# Reading a minibinder interface edit by edit: an AbiEi family antitoxin domain

The target was a type IV toxin-antitoxin system AbiEi family antitoxin domain-containing protein from the Bacteroidota/Chlorobiota group.

Target sequence: MASIEEQILAQIKNNEEGTIFLTEDFAQIANANALRVALYRLVKRGVLYRLASGIYVKPKTSQLLNQVVLPSLNDIAQAIAKRDKARIIPTGSFAMHALGLSEQIPLNVVYYTDGKARKIKIDNRNITFKKVSPKKLALKGKISKLAVLALTEIGKNSVTKSEEDKIVKILKQENIEDLRHDLQLAPQWIAEIMAKAL

The starting minibinder, 85 residues long: SRREEIREELKPLLAELAAMIFDGEGLTRETFQATLDRIYDILRASGEDWQIYDSEYNVYFYWDKEDQKFFMFNPKDGKEYLYKR

The two are predicted to dock like this:
């Protein structure tokens, strides 16, 4: 009978480098305590890299550079949210970048969550989950969600006309029912800007 | 200041390392490891966390004093690159 380690190796054999795994992905092989021991051994062998408690990656490595390539922070955050069975939305600094309003990429990323507040260290960077009311997680539109979060980050008294015009232009591409839904959830000054895209 | 002196000592080594990573300049297993070891020694001795931007290649170098780990973040792909000693 194949060991727990051998069964895990067989299950992940065909996954590409950079694939993220949760302990739960192996629940058919063994109980959680036995999986934790087997996964620890696979990490010590360099087969997996441990990103956080119960979250692993099939690493891409280079012996010449002694380098390990890790997945993006967003991919890691989504995997953590899946483990926690939580919904997450990125905060306004990420939303600003995603909408092209900022060229700066956040070095420590923050997400709103309906799960537990936590700070998770991924090597030299941090992913922070801030617990928020369900109202903030009720935003539905892909674009309007980002617009609400970006405008919140900028602030009422700091929004430029150029920023507003860019956001309105992008919002015209949004699903109109999602835009109307999110408009009702947004602060009044943000809703007034969003209504210009209708 | 002591922190500024350490940063000025690190900058040329990080530039050398980055040139090996991105351009292959002078890259051998031995040259890379020698430069990395010098960087590690300085970072470890500093007792501090570091974030140092490299404008030539548009990357950030990090030192995590708690875990004793050295990383590069590349904004182009959003990925972190761990460099083991």
């Amino acid at each position: 009978m194949a060991s727990i380690e051998e069964q895990i190796l067989a299950q992940i054999k065909n996954n590409e480098e950079g694939t993220i795994f949760l302990t739960e992905d192996f629940a058919q092989i063994a109980n959680a305590n036995a999986l934790r021991v087997a996964l620890y051994r696979l990490v010590k062998r360099g087969v997996l890299y441990r990103l956080a408690s119960g979250i692993y990656v099939k690493p891409k490595t280079s012996q010449l550079l002694n380098q390990v390539v890790l997945p993006s922070l967003n991919d890691i955050a989504q995997a953590i949210a899946k483990r926690d069975k939580a919904r997450i939305i990125p905060t306004g600094s990420f939303a600003m970048h995603a909408l092209g309003l900022s060229e700066q990429i956040p070095l420590n990323v923050v997400y709103y969550t309906d799960g537990k507040a936590r700070k998770i260290k991924i090597d030299n960077r941090n992913i922070t989950f801030k617990k928020v009311s369900p109202k903030k997680l009720a935003l539905k539109g892909k674009i309007s969600k980002l617009a609400v979060l970006a405008l919140t980050e900028i602030g009422k008294n700091s929004v430029t006309k150029s920023e507003e015009d860019k956001i309105v232009k992008i919002l015209k591409q949004e699903n109109i029912e999602d835009l109307r839904h999110d408009l009702q959830l947004a602060p009044q000054w943000i809703a007034e800007i969003m209504a210009k895209a209708l | 200041s002591r922190r500024e002196e350490i940063r000025e000592e690190l900058k040329p080594l990080l530039a050398e390392l980055a040139a090996m990573i991105f351009d292959g300049e002078g890259l051998t297993r031995e040259t890379f490891q020698a430069t990395l070891d010098r960087i590690y020694d300085i970072l470890r001795a500093s007792g501090e966390d570091w974030q140092i931007y490299d404008s030539e290649y548009n990357v950030y170098f990090y030192w995590d004093k708690e875990d004793q780990k050295f990383f590069m973040f590349n904004p182009k792909d959003g990925k972190e690159y761990l460099y083991k000693r």

In the starting model, the binder's fourth strand and tail ran alongside the target's N66 to L70 strand, joined by backbone hydrogen bonds. Binder L27 and F32 rested against a neighboring target loop that carried L64 and L65. The binder's second and third strands faced more mixed chemistry, from the target's hydrophobic I105 and L107 to its polar D123, N124 and R125.

All structures and binding effects described here were computed, and none was measured. Each candidate was built from the best design so far, called the baseline, and compared with it.

## 1. D to S at position 67, F to Y at position 73

Changing D to S at position 67 and F to Y at position 73 gave a candidate that outperformed the start in silico. In a binder loop, D67 had formed a salt bridge with target K121, whereas S67 sat against target D123. On the third strand, Y73 kept the old ring's contact with target I105.

Nearby, binder Y62 left target L107 and hydrogen-bonded to R125, while binder D64 gained a hydrogen bond to target N124. A neutral serine may have suited the acidic D123, but neither edit was tested alone. Both entered the baseline.

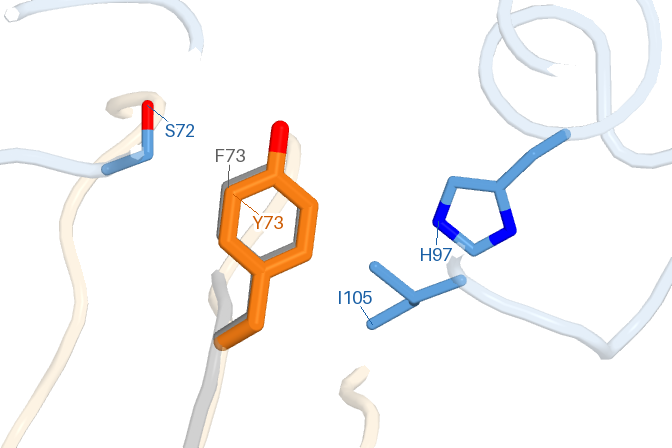
F to Y at position 73 near target S72, H97 and I105, with the old binder laid onto the new pose, the old side chain gray, the new one orange and target residues blue. Throughout, dashed lines are the polar contacts of just the one model drawn; the discussion ignores those that don't recur across predictions.

## 2. Q to E at position 51, Y to L at position 83

The combination of Q to E at position 51 and Y to L at position 83 was far inferior by the score. On the binder's first strand, Q51 had touched target Q104 and I105 and hydrogen-bonded to the I105 backbone. On the fourth, Y83 had both packed against and hydrogen-bonded to target Q67.

The candidate could not be placed reliably on the target. Each edit removed a hydrogen-bond donor, so either could have contributed, and neither was kept.

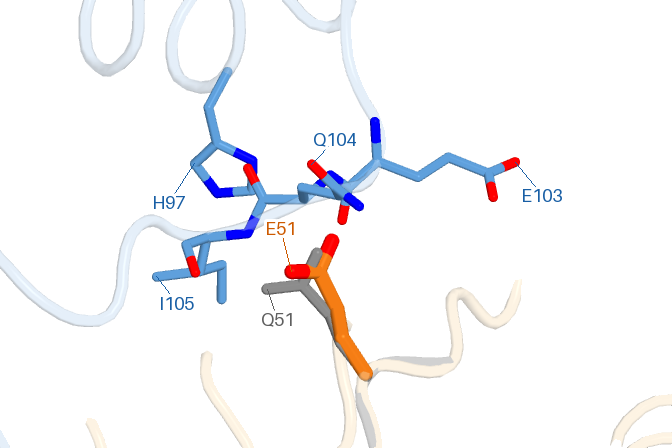
Q to E at position 51 near target Q104 and I105, with the candidate laid onto the baseline's pose.

## 3. E to R at position 80, Y to Q at position 83

With E to R at position 80 and Y to Q at position 83, the binder was predicted to bind much more weakly. Its fourth-strand E80 had paired with the backbone of target L70, touched S72 and formed a salt bridge with R125.

No trustworthy arrangement emerged. Arginine would have put a positive charge beside target R125, a plausible penalty, though its effect could not be separated from losing the ring at position 83.

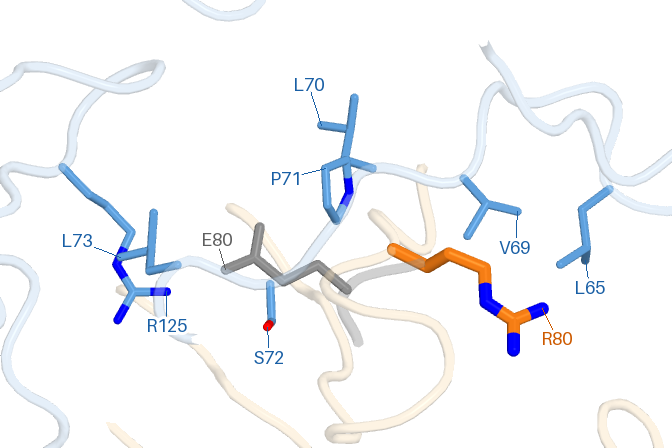
E to R at position 80, with target L70, S72 and R125.

## 4. Y to L at position 81

The single edit Y to L at position 81 was predicted to destabilize the complex severely. Binder Y81, on the fourth strand, had lain across target Q67 and V69, and without it the modelling found no convincing binding mode. Leucine is hydrophobic too, which suggested that the broad, flat shape of tyrosine mattered here.

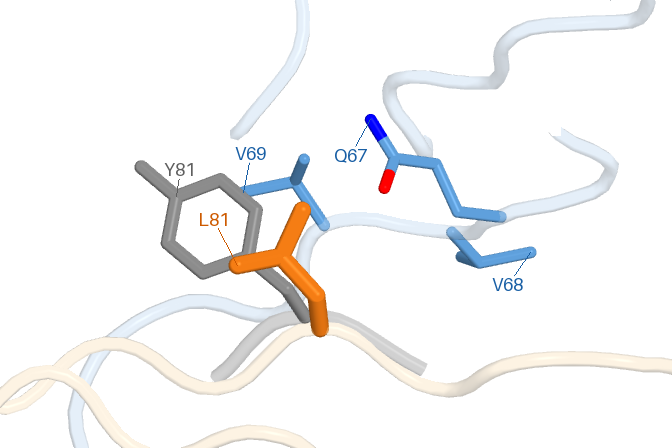
Y to L at position 81 beside target Q67, V68 and V69.

## 5. Y to L at position 83

Tried alone, Y to L at position 83 underperformed in silico by a wide margin. Leucine had neither the ring nor the hydroxyl that binder Y83 had offered target Q67, and the binder's placement became uncertain. This edit was therefore enough to cause a loss like that of candidate 2, leaving the effect of glutamate at position 51 unresolved.

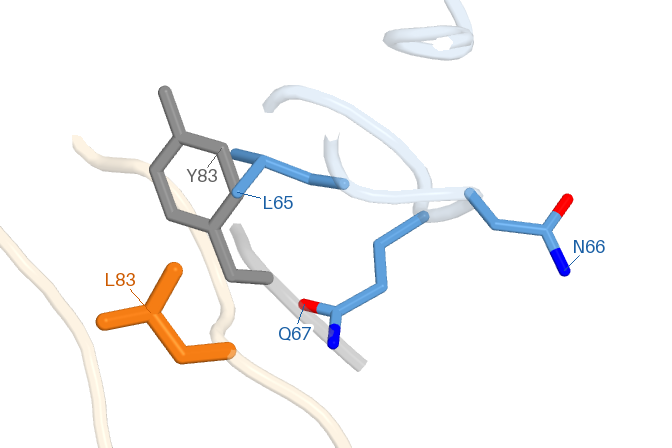
Y to L at position 83 beside target L65, N66 and Q67.

## 6. Y to F at position 83, K to L at position 84

Pairing Y to F at position 83 with K to L at position 84 was inferior by the score. Binder F83 still leaned on target Q67 but could not hydrogen-bond to it. In the tail, L84 preserved the lysine's backbone bond to target N66 and its contact with V68, and added packing against N66 and Q67.

Elsewhere, binder I21 reached target L65, and binder Y62 lost its bond to target R125. The extra packing apparently did not repay the missing hydrogen bonds, and the baseline stood.

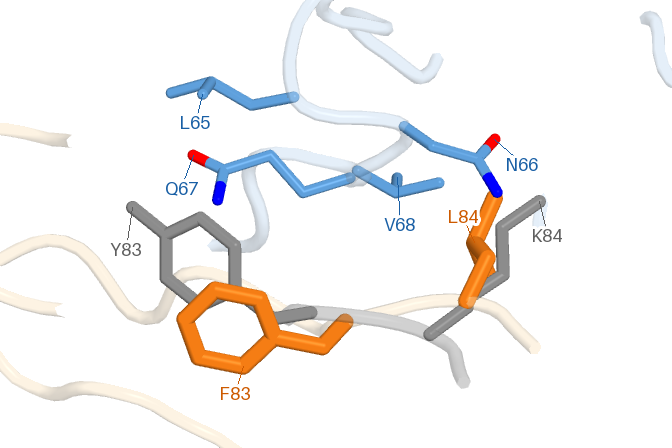
Y to F at position 83 and K to L at position 84, with target N66, Q67 and V68.

## 7. Y to E at position 81

A binder carrying Y to E at position 81 was predicted to bind far more weakly. The ring that had covered target Q67 and V69 gave way to a charged side chain, and no dependable complex was obtained. With leucine also faring poorly, the shared loss of aromatic surface seemed a better explanation than charge alone.

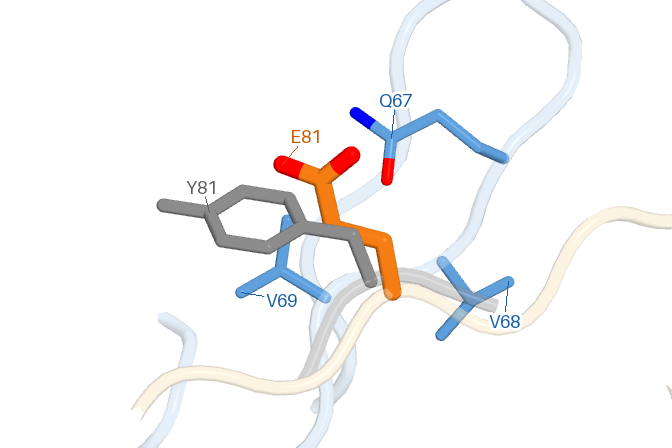
Y to E at position 81 next to target Q67, V68 and V69.

## 8. R to L at position 29

The edit R to L at position 29 underperformed the baseline in silico. On the binder's second helix, R29 had only grazed target Q63 and L64. Leucine brushed just the latter, and binder L27 lost its own contact with target L64. That loss may have contributed, but the faint contacts at position 29 explained little.

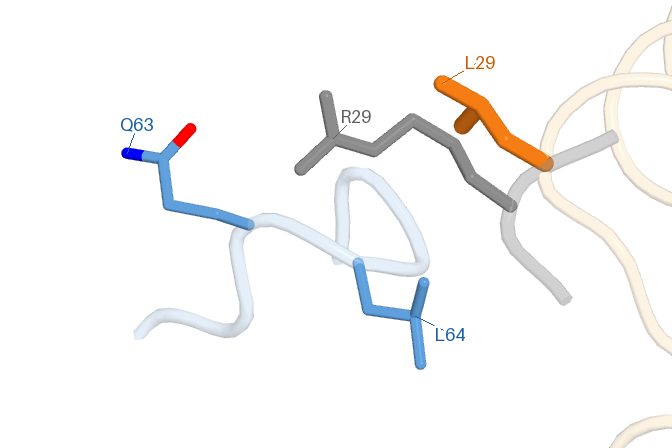
R to L at position 29 near target Q63 and L64.

## 9. Q to L at position 51, K to E at position 69

Together, Q to L at position 51 and K to E at position 69 were predicted to destabilize the complex greatly. Leucine could not reproduce the hydrogen bond from binder Q51 to the target I105 backbone. On the third strand, K69 had hydrogen-bonded to target Y49 and formed a salt bridge with D123, which glutamate would be expected to repel.

With no reliable structure and two simultaneous edits, the loss could not be apportioned.

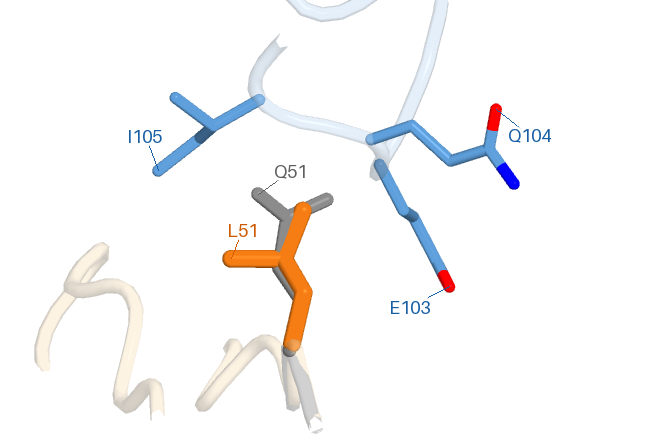
Q to L at position 51 near target E103, Q104 and I105, with the candidate superimposed on the baseline's pose.

## 10. Y to F at position 83

By itself, Y to F at position 83 was far inferior by the score. Only the hydroxyl that had bonded to target Q67 was removed, yet the binder no longer had a well-defined place on the target. The milder loss in candidate 6 suggested that binder L84 had partly compensated, although that leucine was never tried alongside Y83.

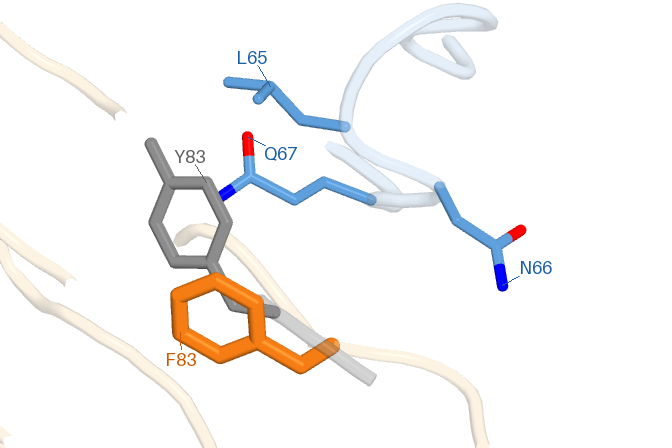
Y to F at position 83 with target L65, N66 and Q67.

## 11. Y to V at position 62

The edit Y to V at position 62 was predicted to stabilize the complex. On the binder's second strand, Y62 had packed against target I105 and hydrogen-bonded to R125. Valine only skimmed I105, while binder K69 gained packing against target D123.

These contacts did not readily explain the improvement. Valine generally favors strands, and its smaller size may have eased crowding. V62 joined S67 and Y73 in the baseline.

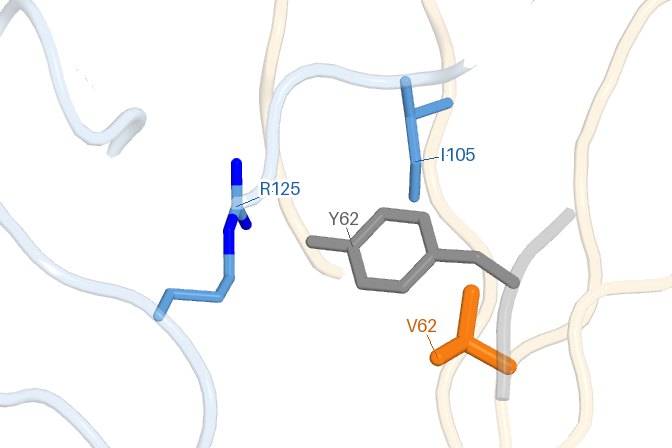
Y to V at position 62 near target I105 and R125.

## 12. D to L at position 64

With D to L at position 64, the binder was predicted to bind more tightly. Its second-strand aspartate had touched target N124, whereas leucine settled against target L107 and R125. Binder K79 also gained a salt bridge with target D75, and binder L82 reached target L70.

Leucine probably suited the nonpolar surface offered by L107 and the carbon chain of R125, while removing a negative charge near target D123. The edit was carried forward.

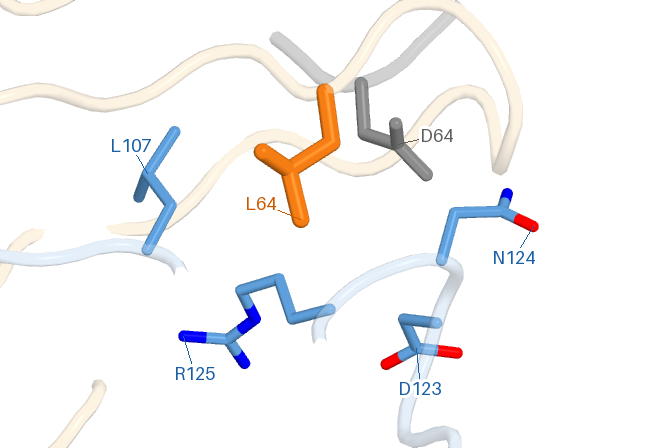
D to L at position 64 among target L107, D123, N124 and R125.

## 13. R to Y at position 29, L to D at position 64

Combining R to Y at position 29 with L to D at position 64 underperformed heavily in silico. Binder Y29 made fuller contact with the target's L64 than arginine had. At the binder's own position 64, aspartate traded packing against target L107 and R125 for a hydrogen bond to N124.

Binder Q51 also lost its bond to the target I105 backbone, and binder F71 left target R125. Undoing the previous gain likely contributed, but the tyrosine's share was unknown.

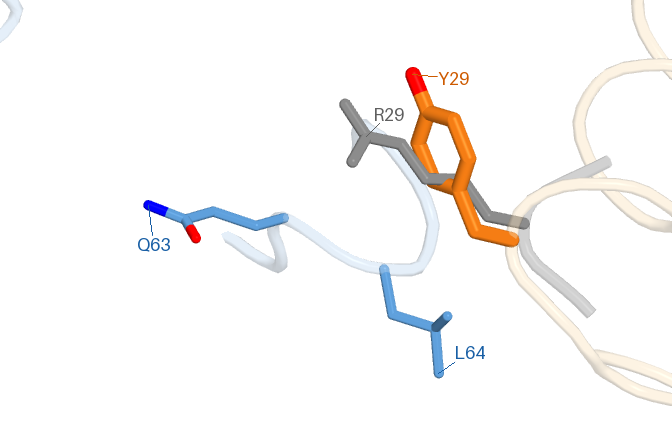
R to Y at position 29 beside target Q63 and L64.

## 14. R to W at position 29, F to L at position 32

The second-helix edits R to W at position 29 and F to L at position 32 were jointly inferior by the score. Binder W29 met target N66 instead of grazing Q63 and L64, and binder L32 kept the contact with target L65. Binder L82, however, lost its packing against target V68. The bulkier tryptophan or the smaller leucine might have shifted the strand pairing.

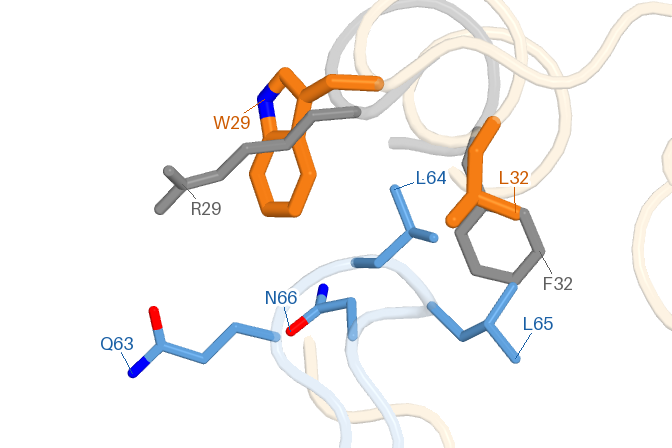
R to W at position 29 and F to L at position 32, with target Q63, L64, L65 and N66.

## 15. E to P at position 66, Y to F at position 83

Introducing E to P at position 66 and Y to F at position 83 was predicted to destabilize the complex substantially. In the binder loop, proline touched target N124 as glutamate had. Binder F83 stayed against target Q67 without the hydrogen bond, and binder I21 gained contact with target L65. Candidate 10 made the missing hydroxyl the likelier cause, although a cost from proline remained possible.

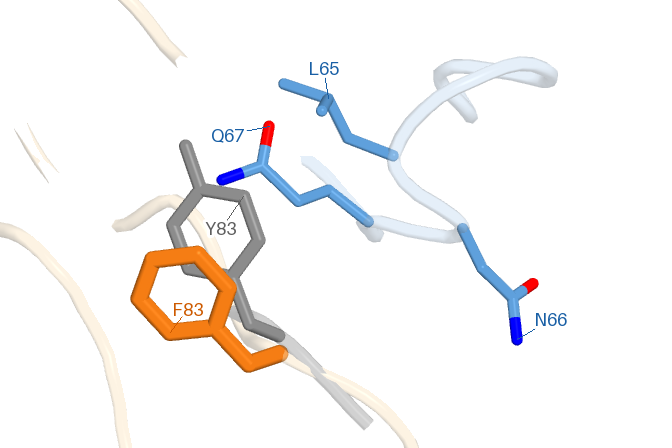
Y to F at position 83 alongside target L65, N66 and Q67.

## 16. Y to E at position 83

The candidate with Y to E at position 83 was predicted to bind much more weakly. Glutamate hardly reached target N66 and Q67, and the tyrosine's hydrogen bond disappeared. Farther away, binder S67, K69 and F71 lost interactions with target D123, Y49 and R125, respectively. Polarity alone seemed unable to replace a hydroxyl held out on a rigid ring.

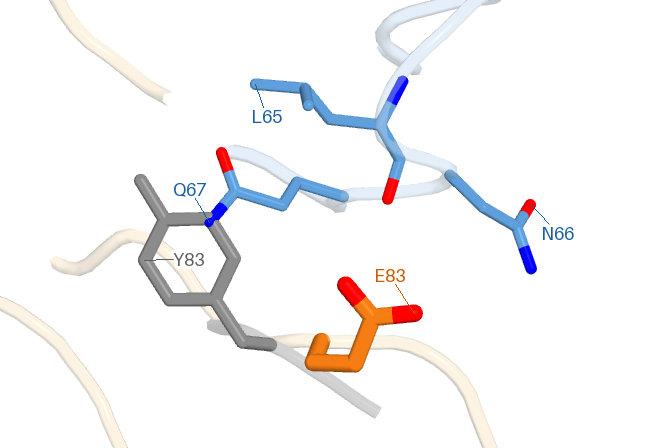
Y to E at position 83 near target L65, N66 and Q67.

## 17. Y to F at position 83

On the updated baseline, Y to F at position 83 again underperformed sharply in silico. Phenylalanine made only glancing contact with target L65, N66 and Q67. Binder L82 came away from target Y49 and V68, and binder Y60 lost its hydrogen bond to the target E103 backbone. Even with V62 and L64 in the binder, the hydroxyl appeared to help seat the wider interface.

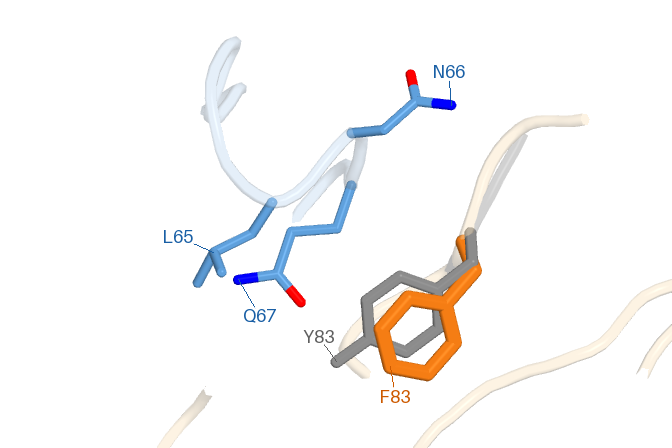
Y to F at position 83 next to target L65, N66 and Q67.

## 18. Q to Y at position 51

The edit Q to Y at position 51 was inferior by the score. Tyrosine reached target L107 but gave up the glutamine's packing against Q104 and I105, along with its hydrogen bond to the I105 backbone. Binder L64 also lost contact with target L107, so the ring may simply have displaced a useful neighbor.

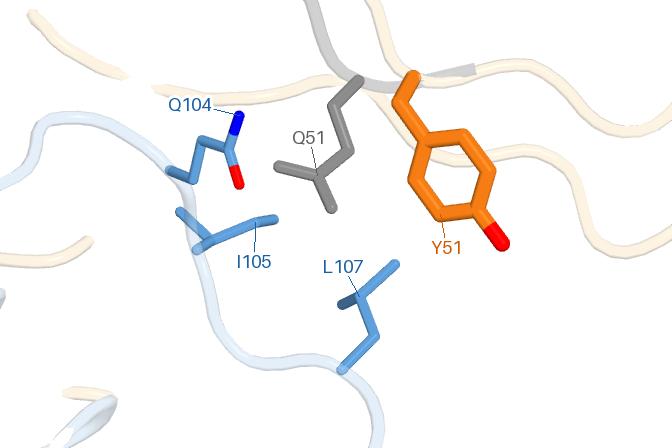
Q to Y at position 51 with target Q104, I105 and L107.

## What this target wants from a binder

The best design overall was candidate 12, which was far superior to the start by the score. It carried Y to V at position 62, D to L at position 64, D to S at position 67 and F to Y at position 73, and its interface was modelled with confidence.

Its sequence: SRREEIREELKPLLAELAAMIFDGEGLTRETFQATLDRIYDILRASGEDWQIYDSEYNVYFVWLKESQKFFMYNPKDGKEYLYKR

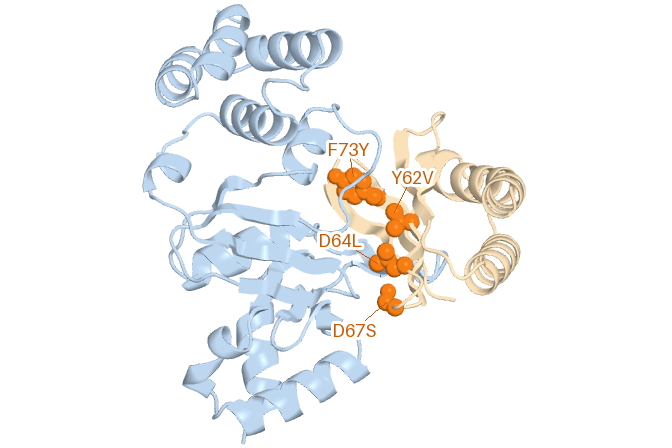
The whole final complex, with the target pale blue, the binder pale orange and side chains that differ from the start as orange spheres.

The predictions favored a binder whose positions 80, 82 and 84 paired with the backbone of target L70, V68 and N66. Along that stretch they preferred tyrosine at 81, covering target Q67 and V69, and tyrosine at 83, giving Q67 both packing and a hydrogen bond. Every candidate that replaced either one lost ground, even with phenylalanine at 83.

Around target I105, L107 and R125, they favored compact valine at binder position 62, hydrophobic leucine at 64, and glutamine at 51 to bond with the target backbone. The best model also used binder Y60 and Y73 against target I105, and binder L27 and F32 against the target's L64 and L65 loop. Binder S67 and Y73 were supported only as a pair.

The predictions also favored keeping binder K69 opposite target D123 and binder E80 opposite target R125, although each charge reversal came with a second edit. They argued against aspartate at binder position 64, tyrosine at 51 and leucine at 29, and gave no support to aromatic residues at 29. Across the series, added hydrophobic contact was predicted to help at position 64, but did not make up for losing the hydrogen bonds at 51 or 83.